Student: The target is UPF0728 protein v1g117062 from Nematostella vectensis.

Target sequence: MVKHKVTVMFGPYVSCGILQYKTARLEGLQELLLSDGHSVEFEKTEDRDDVELVVHGEIVFRCKIQDLQYGGDGKLDPTCHRALEAVQKAY

Starting binder: DKEKIFLLKILQKQANLFLEKLVNYYGQDSIISRSMIKYFNSKFHEFVASKDPRKEFKKIMKLIKKYMKILLIIIALN

Predicted starting complex, target first:
């Protein structure tokens, strides 16, 4: 099993009328990646709504932050599973 | 099964609407925000394990709607 350093790049999004950087919707993704043995770093971007996973300098998965569920484990979030698959297939 | 997956998606969508407002009002690191996120995560695992998904769906949906109404009242009073 190849373990990766995964950089999760995320932009701000409008939440309750306010454009903000929030990480609560990224926690399930983080937990699922960590449970599979990867390391996770977060990096803010100015790309509104975007979430991009970067492995070895290349974007391997992209979604909107609104596609991610509030949930601490990521196990019941289909988008988190698609992201994990993309990271696993990176090499 | 397809019905359970479909119902879970609806529950998650509705809970996310509530949790978004909760997190915005109290902050994502507040005890109440952390507790409610964990509470609904646990409820969704119970739903997946349930033998009567339609009955459990109605029960969890009632909970989400109840908490959303309470939160909206709190916000309106402040």
């Amino acid at each position: 099993m190849v373990k990766h350093k995964v950089t999760v790049m995320f932009g701000p999004y409008v939440s309750c009328g306010i454009l903000q950087y929030k990480t609560a919707r990224l926690e399930g993704l983080q937990e699922l990646l960590l449970s599979d043995g990867h390391s996770v770093e977060f990096e803010k971007t100015e790309d509104r709504d975007d979430v991009e996973l970067v492995v070895h300098g290349e974007i391997v998965f992209r979604c909107k932050i609104q596609d991610l569920q509030y949930g601490g484990d990521g196990k019941l979030d289909p988008t988190c599973h698609r992201a994990l698959e993309a990271v696993q297939k990176a090499y | 099964d397809k019905e359970k997956i479909f119902l879970l998606k609806i529950l998650q969508k509705q809970a996310n609407l509530f949790l978004e407002k909760l997190v915005n009002y109290y902050g994502q690191d507040s005890i109440i925000s952390r507790s409610m996120i964990k509470y609904f995560n646990s409820k969704f695992h119970e739903f997946v394990a349930s033998k009567d998904p339609r009955k459990e769906f109605k029960k969890i949906m009632k909970l989400i709607k109840k908490y959303m109404k309470i939160l909206l009242i709190i916000i309106a009073l402040n």

Tutor: The structures and binding effects here, however plausible, are predictions rather than measurements.

Student: What happens with Q12Y, L19Y and N24M in the binder's first helix?

Tutor: That step is computed to be strongly unfavorable, so the start remains the working design. Originally, Q12 hydrogen-bonds to the backbone of target L76, L19 rests against target Y70, and N24 hydrogen-bonds to target Q20 and K22. The variant has no reliable placement on the target. Added bulk and lost polar groups may spoil the fit, but no single change can be blamed.

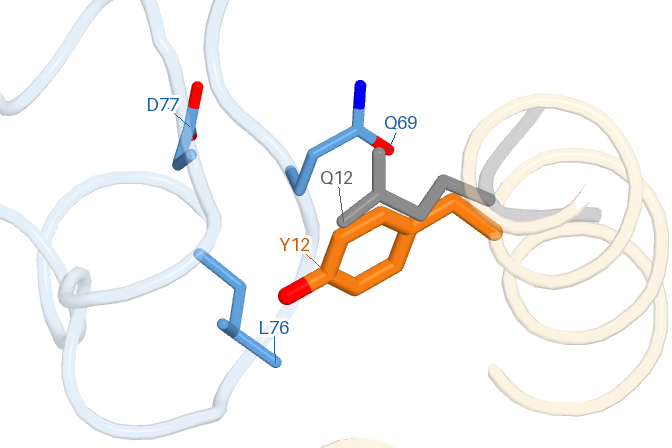
Q12Y near target Q69, L76 and D77, with the old side chain gray, the new one orange and target residues blue. Here and below, any dashes link polar atoms that lie close in one sampled model; the text follows the consensus of the predictions, so the two can differ.

Student: What about L19F, Q28E and I73L?

Tutor: This combination far outperforms the start in silico and becomes the working design. F19 still meets target Y70, now ring against ring. In the binder's loop, E28 keeps glutamine's hydrogen bonds to target T23 and the backbone of T23 and A24, and adds contact with K22. A carboxylate plausibly suits backbone NH groups beside a lysine. Position 73, in the third helix, makes no lasting contact. How the credit divides is unknown.

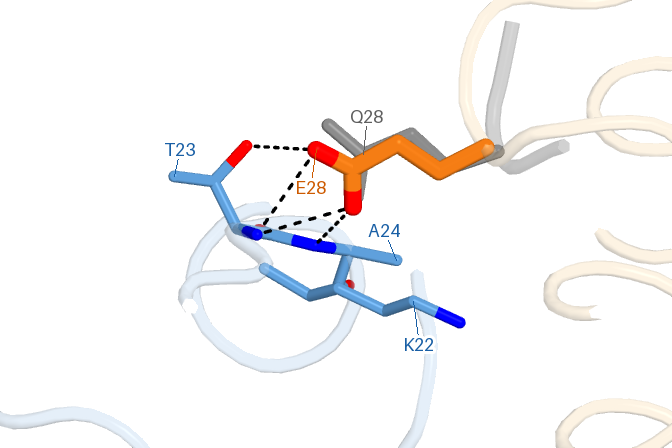
Q28E beside target K22, T23 and A24.

Student: And Q14E, K21L and K66F?

Tutor: They are computed to be roughly neutral and are not kept. Binder positions 14 and 66 stay off the interface, while position 21 only grazes target C16 as either lysine or leucine.

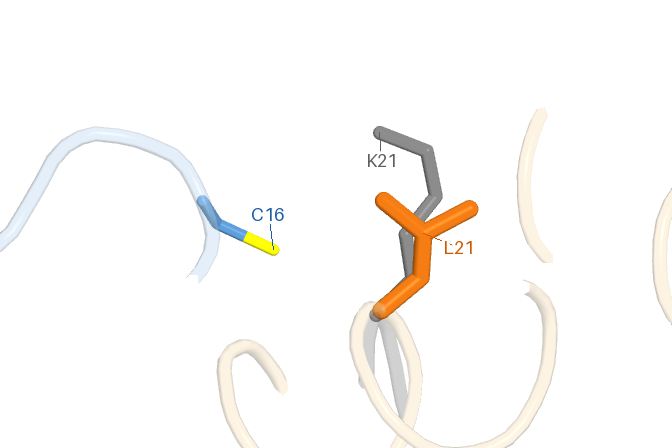
K21L near target C16.

Student: How do K21M, N41L and H45F fare?

Tutor: The variant underperforms badly in silico and is dropped. On the binder's second helix, N41 hydrogen-bonds to the backbone of target Y70, and H45 to target D73. Leucine and phenylalanine side chains can make neither bond: L41 merely brushes the target loop, although F45 still leans on target L76. M21 remains marginal. This suggests that the loop needs polar partners as well as packing.

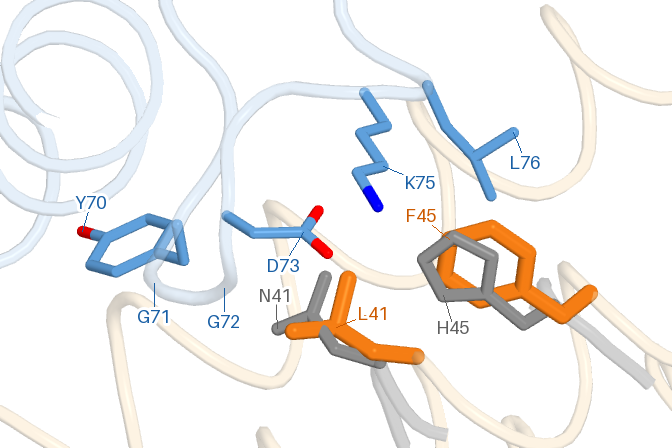
N41L and H45F along the target loop containing Y70, G72, D73 and L76.

Student: What comes of K21L, V23W and E28T?

Tutor: The effect is computed to be very unfavorable, leaving the working design as it is. Beforehand, V23 touches target K22 and E28 bonds to target T23 and A24; afterward, the binder's position is too uncertain to read contacts. Threonine may be too short for those bonds, or tryptophan too large for the space.

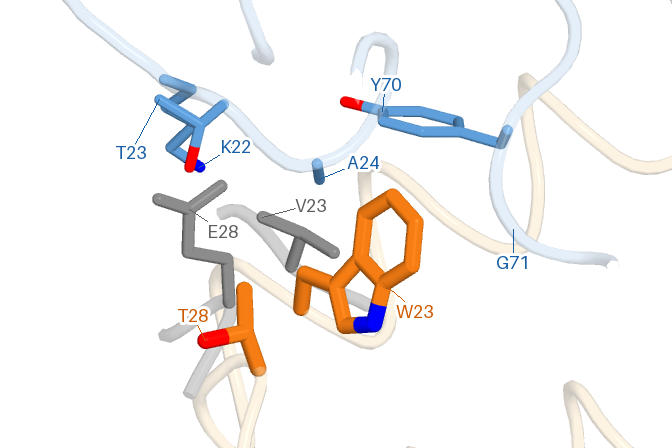
V23W and E28T with target K22, T23, A24, Y70 and G71.

Student: Suppose the changes are F19H, S42G and L73I?

Tutor: That design underperforms in silico and is set aside. H19 still lies against target Y70, but its smaller, more polar ring may be a poorer partner than phenylalanine. Binder positions 42 and 73 have no stable contact either way. Glycine can loosen a helix, though this step cannot separate that possibility.

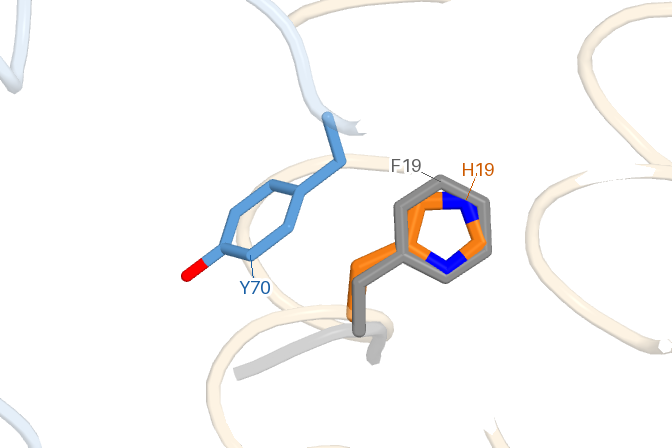
F19H beside target Y70.

Student: What do R34K, I37R, S42G and K58R do?

Tutor: They perform about level with the working design in silico, so none is adopted. In the second helix, position 34 gives up a faint contact with target E27, while R37 forms a salt bridge to it, keeps isoleucine's contact with target Y70 and reaches G71. Binder N41 loses its backbone hydrogen bond, so gains and losses may cancel. Positions 42 and 58 remain outside the interface. Since S42G appears here without a net penalty, F19H looks the likelier cause of the previous setback.

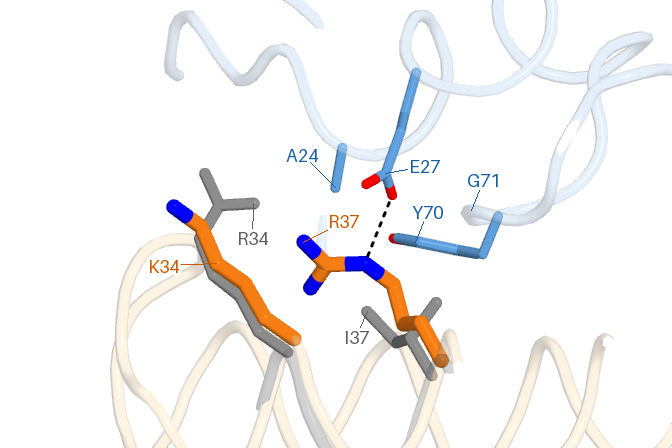
I37R and R34K with target A24, E27, Y70 and G71.

Student: How about L8M, N16I, V23Y and E28W?

Tutor: Together they are computed to be highly unfavorable and are discarded. In the working design, L8 skims target L76, N16 hydrogen-bonds to target Q69, and V23 and E28 meet the target loop around K22. No trustworthy arrangement emerges for the variant. Removing N16's amide and E28's carboxylate plausibly costs hydrogen bonds, and the new rings may crowd each other or the target.

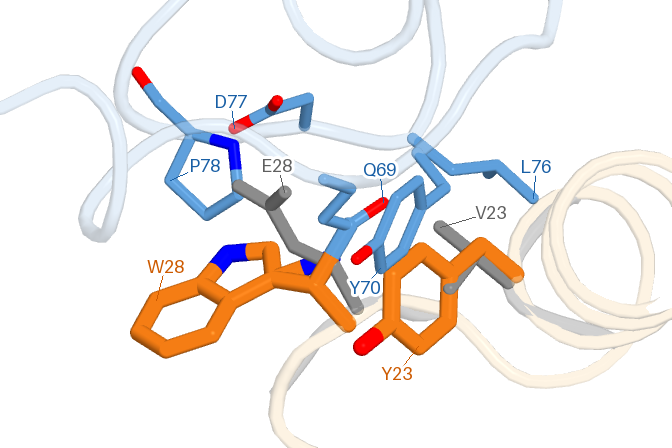
E28W and V23Y, with the old binder laid onto the new pose, near target Q69, Y70, L76, D77 and P78.

Student: What is the result of Q14E, D29N and R54K?

Tutor: This step slightly outperforms the working design in silico, and all three changes carry forward. They sit in the first helix, the following loop and the third helix, respectively. None holds a target contact before or after, so contacts do not explain the small gain.

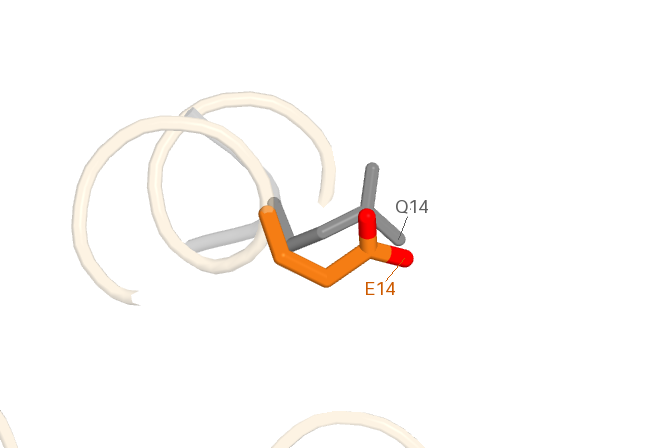
Q14E, with no target residue close enough to be drawn.

Student: And I5E, K21L and K66F?

Tutor: The computed effect is about neutral, and the working design stands. Binder positions 5 and 66 do not engage the target, and L21 hardly reaches target C16, just like lysine. Binder E20 gains a hydrogen bond to target Y70 without evident benefit.

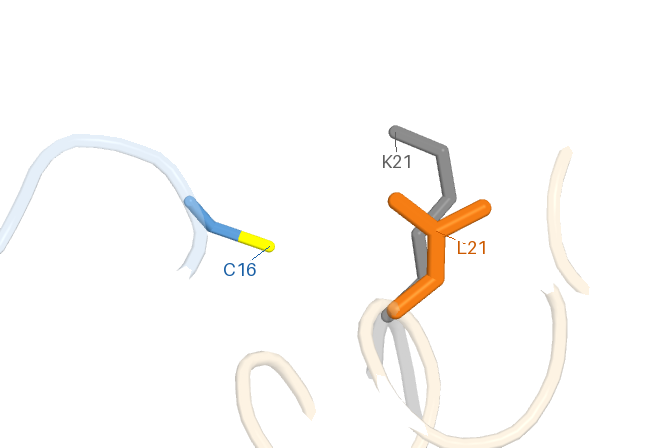
K21L with target C16.

Student: What if I5E and K21L come with D52E and L63K?

Tutor: Performance in silico is again essentially unchanged, so these are left behind. Positions 5, 52 and 63 lack persistent contacts, and position 21 stays at the fringe of target C16. A new hydrogen bond from binder E20 to that cysteine's backbone brings no clear advantage.

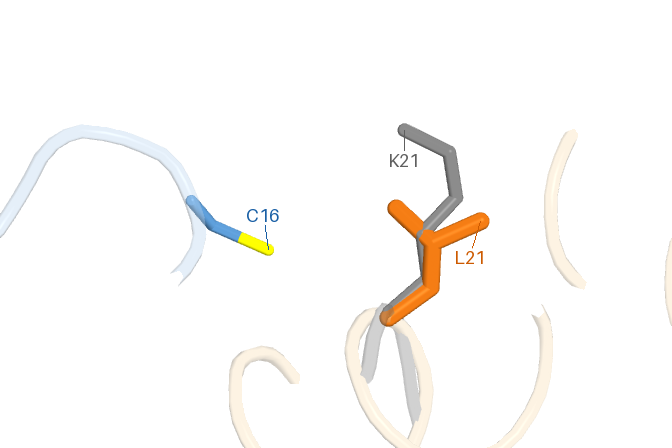
K21L alongside target C16.

Student: How does the design respond to K13E, K21L, M36L and S42D?

Tutor: This set is computed to be favorable and gives the new working design. Positions 13, 36 and 42, on the first two helices, have no steady partner in the target before or after, and L21 still only grazes target C16. Binder E20 gains the bond to the C16 backbone, but both that bond and K21L occur in the preceding neutral step. The contacts therefore leave the gain unexplained.

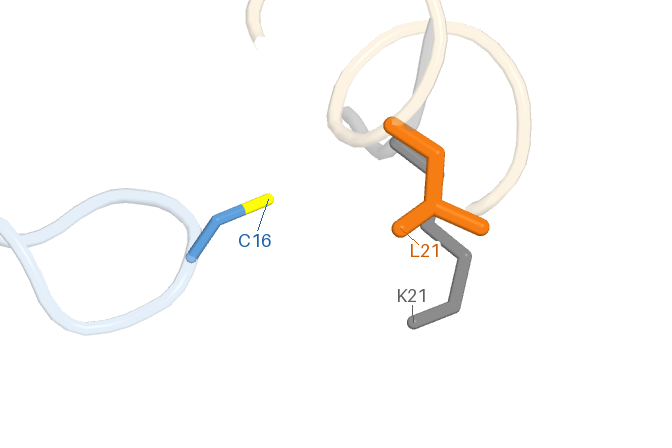
K21L next to target C16.

Student: What follows from Q12L, F19I and N41T?

Tutor: The result underperforms greatly in silico and is not retained. L12 still touches target Q69 but loses glutamine's bond to the L76 backbone. I19 meets target Y70 without an aromatic ring. T41 bonds to the backbone of target G72 instead of Y70. Elsewhere, binder E20 trades its contacts with target C16 for a salt bridge to R25, and binder I37 leaves target Y70. Poorer fit along the target's Y70 loop is a reasonable inference, with no single culprit established.

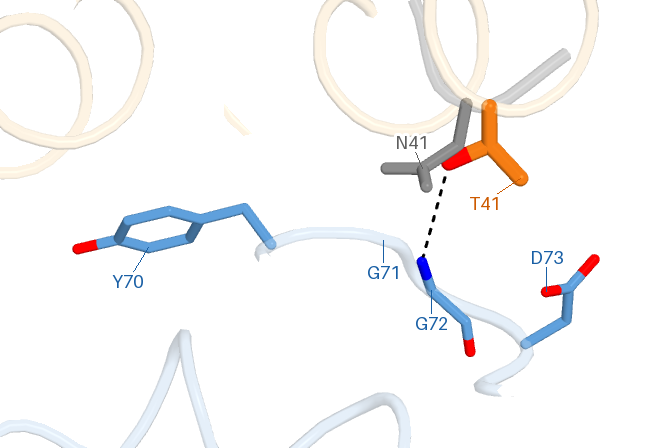
N41T beside target Y70, G71, G72 and D73.

Student: What about I5E, Q12R, E20D and N78Q?

Tutor: They are computed to be slightly unfavorable, so the working design stays. R12 preserves the bond to the backbone of target L76 and adds a salt bridge with D77. The shorter D20 exchanges glutamate's bonds to target S15 and C16 for interactions with R25 and Y70. Binder N16 loses contact with target Y70, and E28 loses a bond to target T23. Positions 5 and 78 remain uninvolved. The new salt bridges apparently fall just short of offsetting the losses.

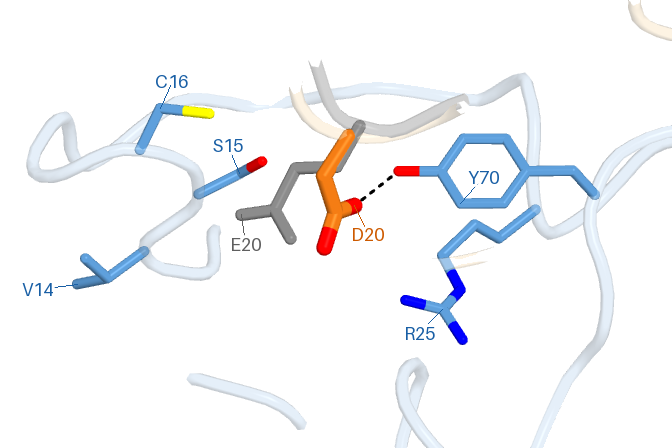
E20D among target V14, S15, C16, R25 and Y70.

Student: And Q12Y, F19L, L21M and H45Q?

Tutor: By a wide margin, this variant underperforms in silico, and it is dropped. Y12 lies against target Q69 and L76 but lacks glutamine's backbone bond. Q45 keeps contact with target L76 yet loses histidine's bond to D73, so polarity alone may not suffice there. L19 touches target Y70 without phenylalanine's ring, and M21 remains peripheral. Any of these losses could contribute.

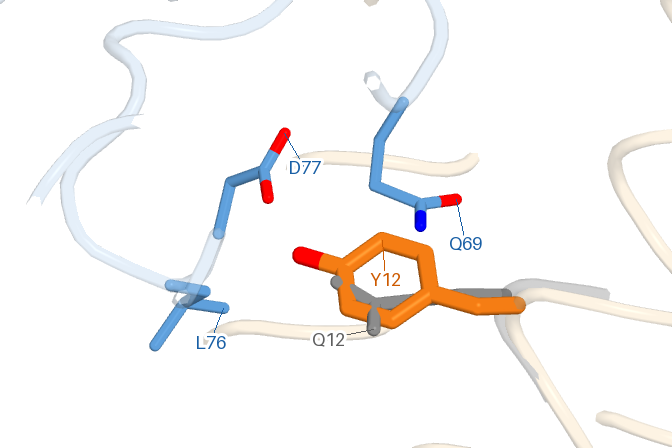
Q12Y with target Q69, L76 and D77.

Student: Which design is best overall?

Tutor: The one carrying K13E, Q14E, L19F, K21L, Q28E, D29N, M36L, S42D, R54K and I73L. It far outperforms the start in silico, with a confidently predicted interface.

Final binder: DKEKIFLLKILQEEANLFFELLVNYYGENSIISRSLIKYFNDKFHEFVASKDPKKEFKKIMKLIKKYMKILLLIIALN

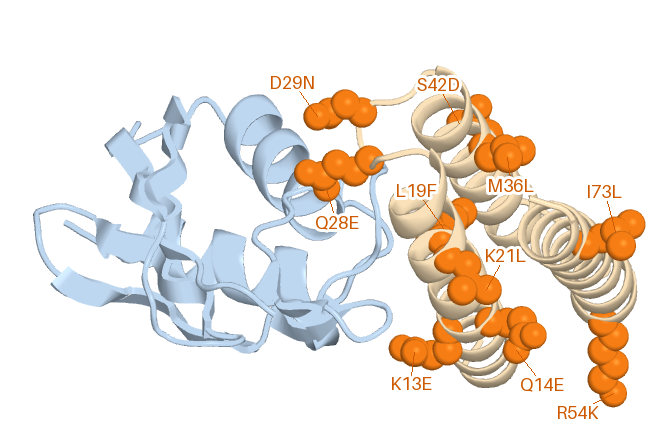
The whole final complex, with the target pale blue, the binder pale orange and side chains that differ from the start as orange spheres.

Student: What does this target want from a binder?

Tutor: The predictions favor packing around target Y70 and L76, surrounded by well-placed hydrogen bonds, many to backbone. Because the changes come in groups, each individual preference is an inference.

On the binder's first helix, they favor aromatic F19 against target Y70, a donor such as Q12 reaching the backbone of target L76, the N16 amide for target Q69, and glutamate's length at position 20 for target S15 and C16. In the loop, E28 supplies acceptors for target T23 and A24. On the second helix, they favor N41 for the backbone of target Y70 and H45 for target D73. Binder I37 and V48 add packing, and an arginine at 34, or perhaps 37, pairs with target E27.

The predictions disfavor combinations that swap those hydrogen-bonding groups for hydrophobic ones, replace F19 with a smaller residue, or put a large ring at position 23 while removing E28. Extra salt bridges bring no computed gain when existing hydrogen bonds are lost along the way.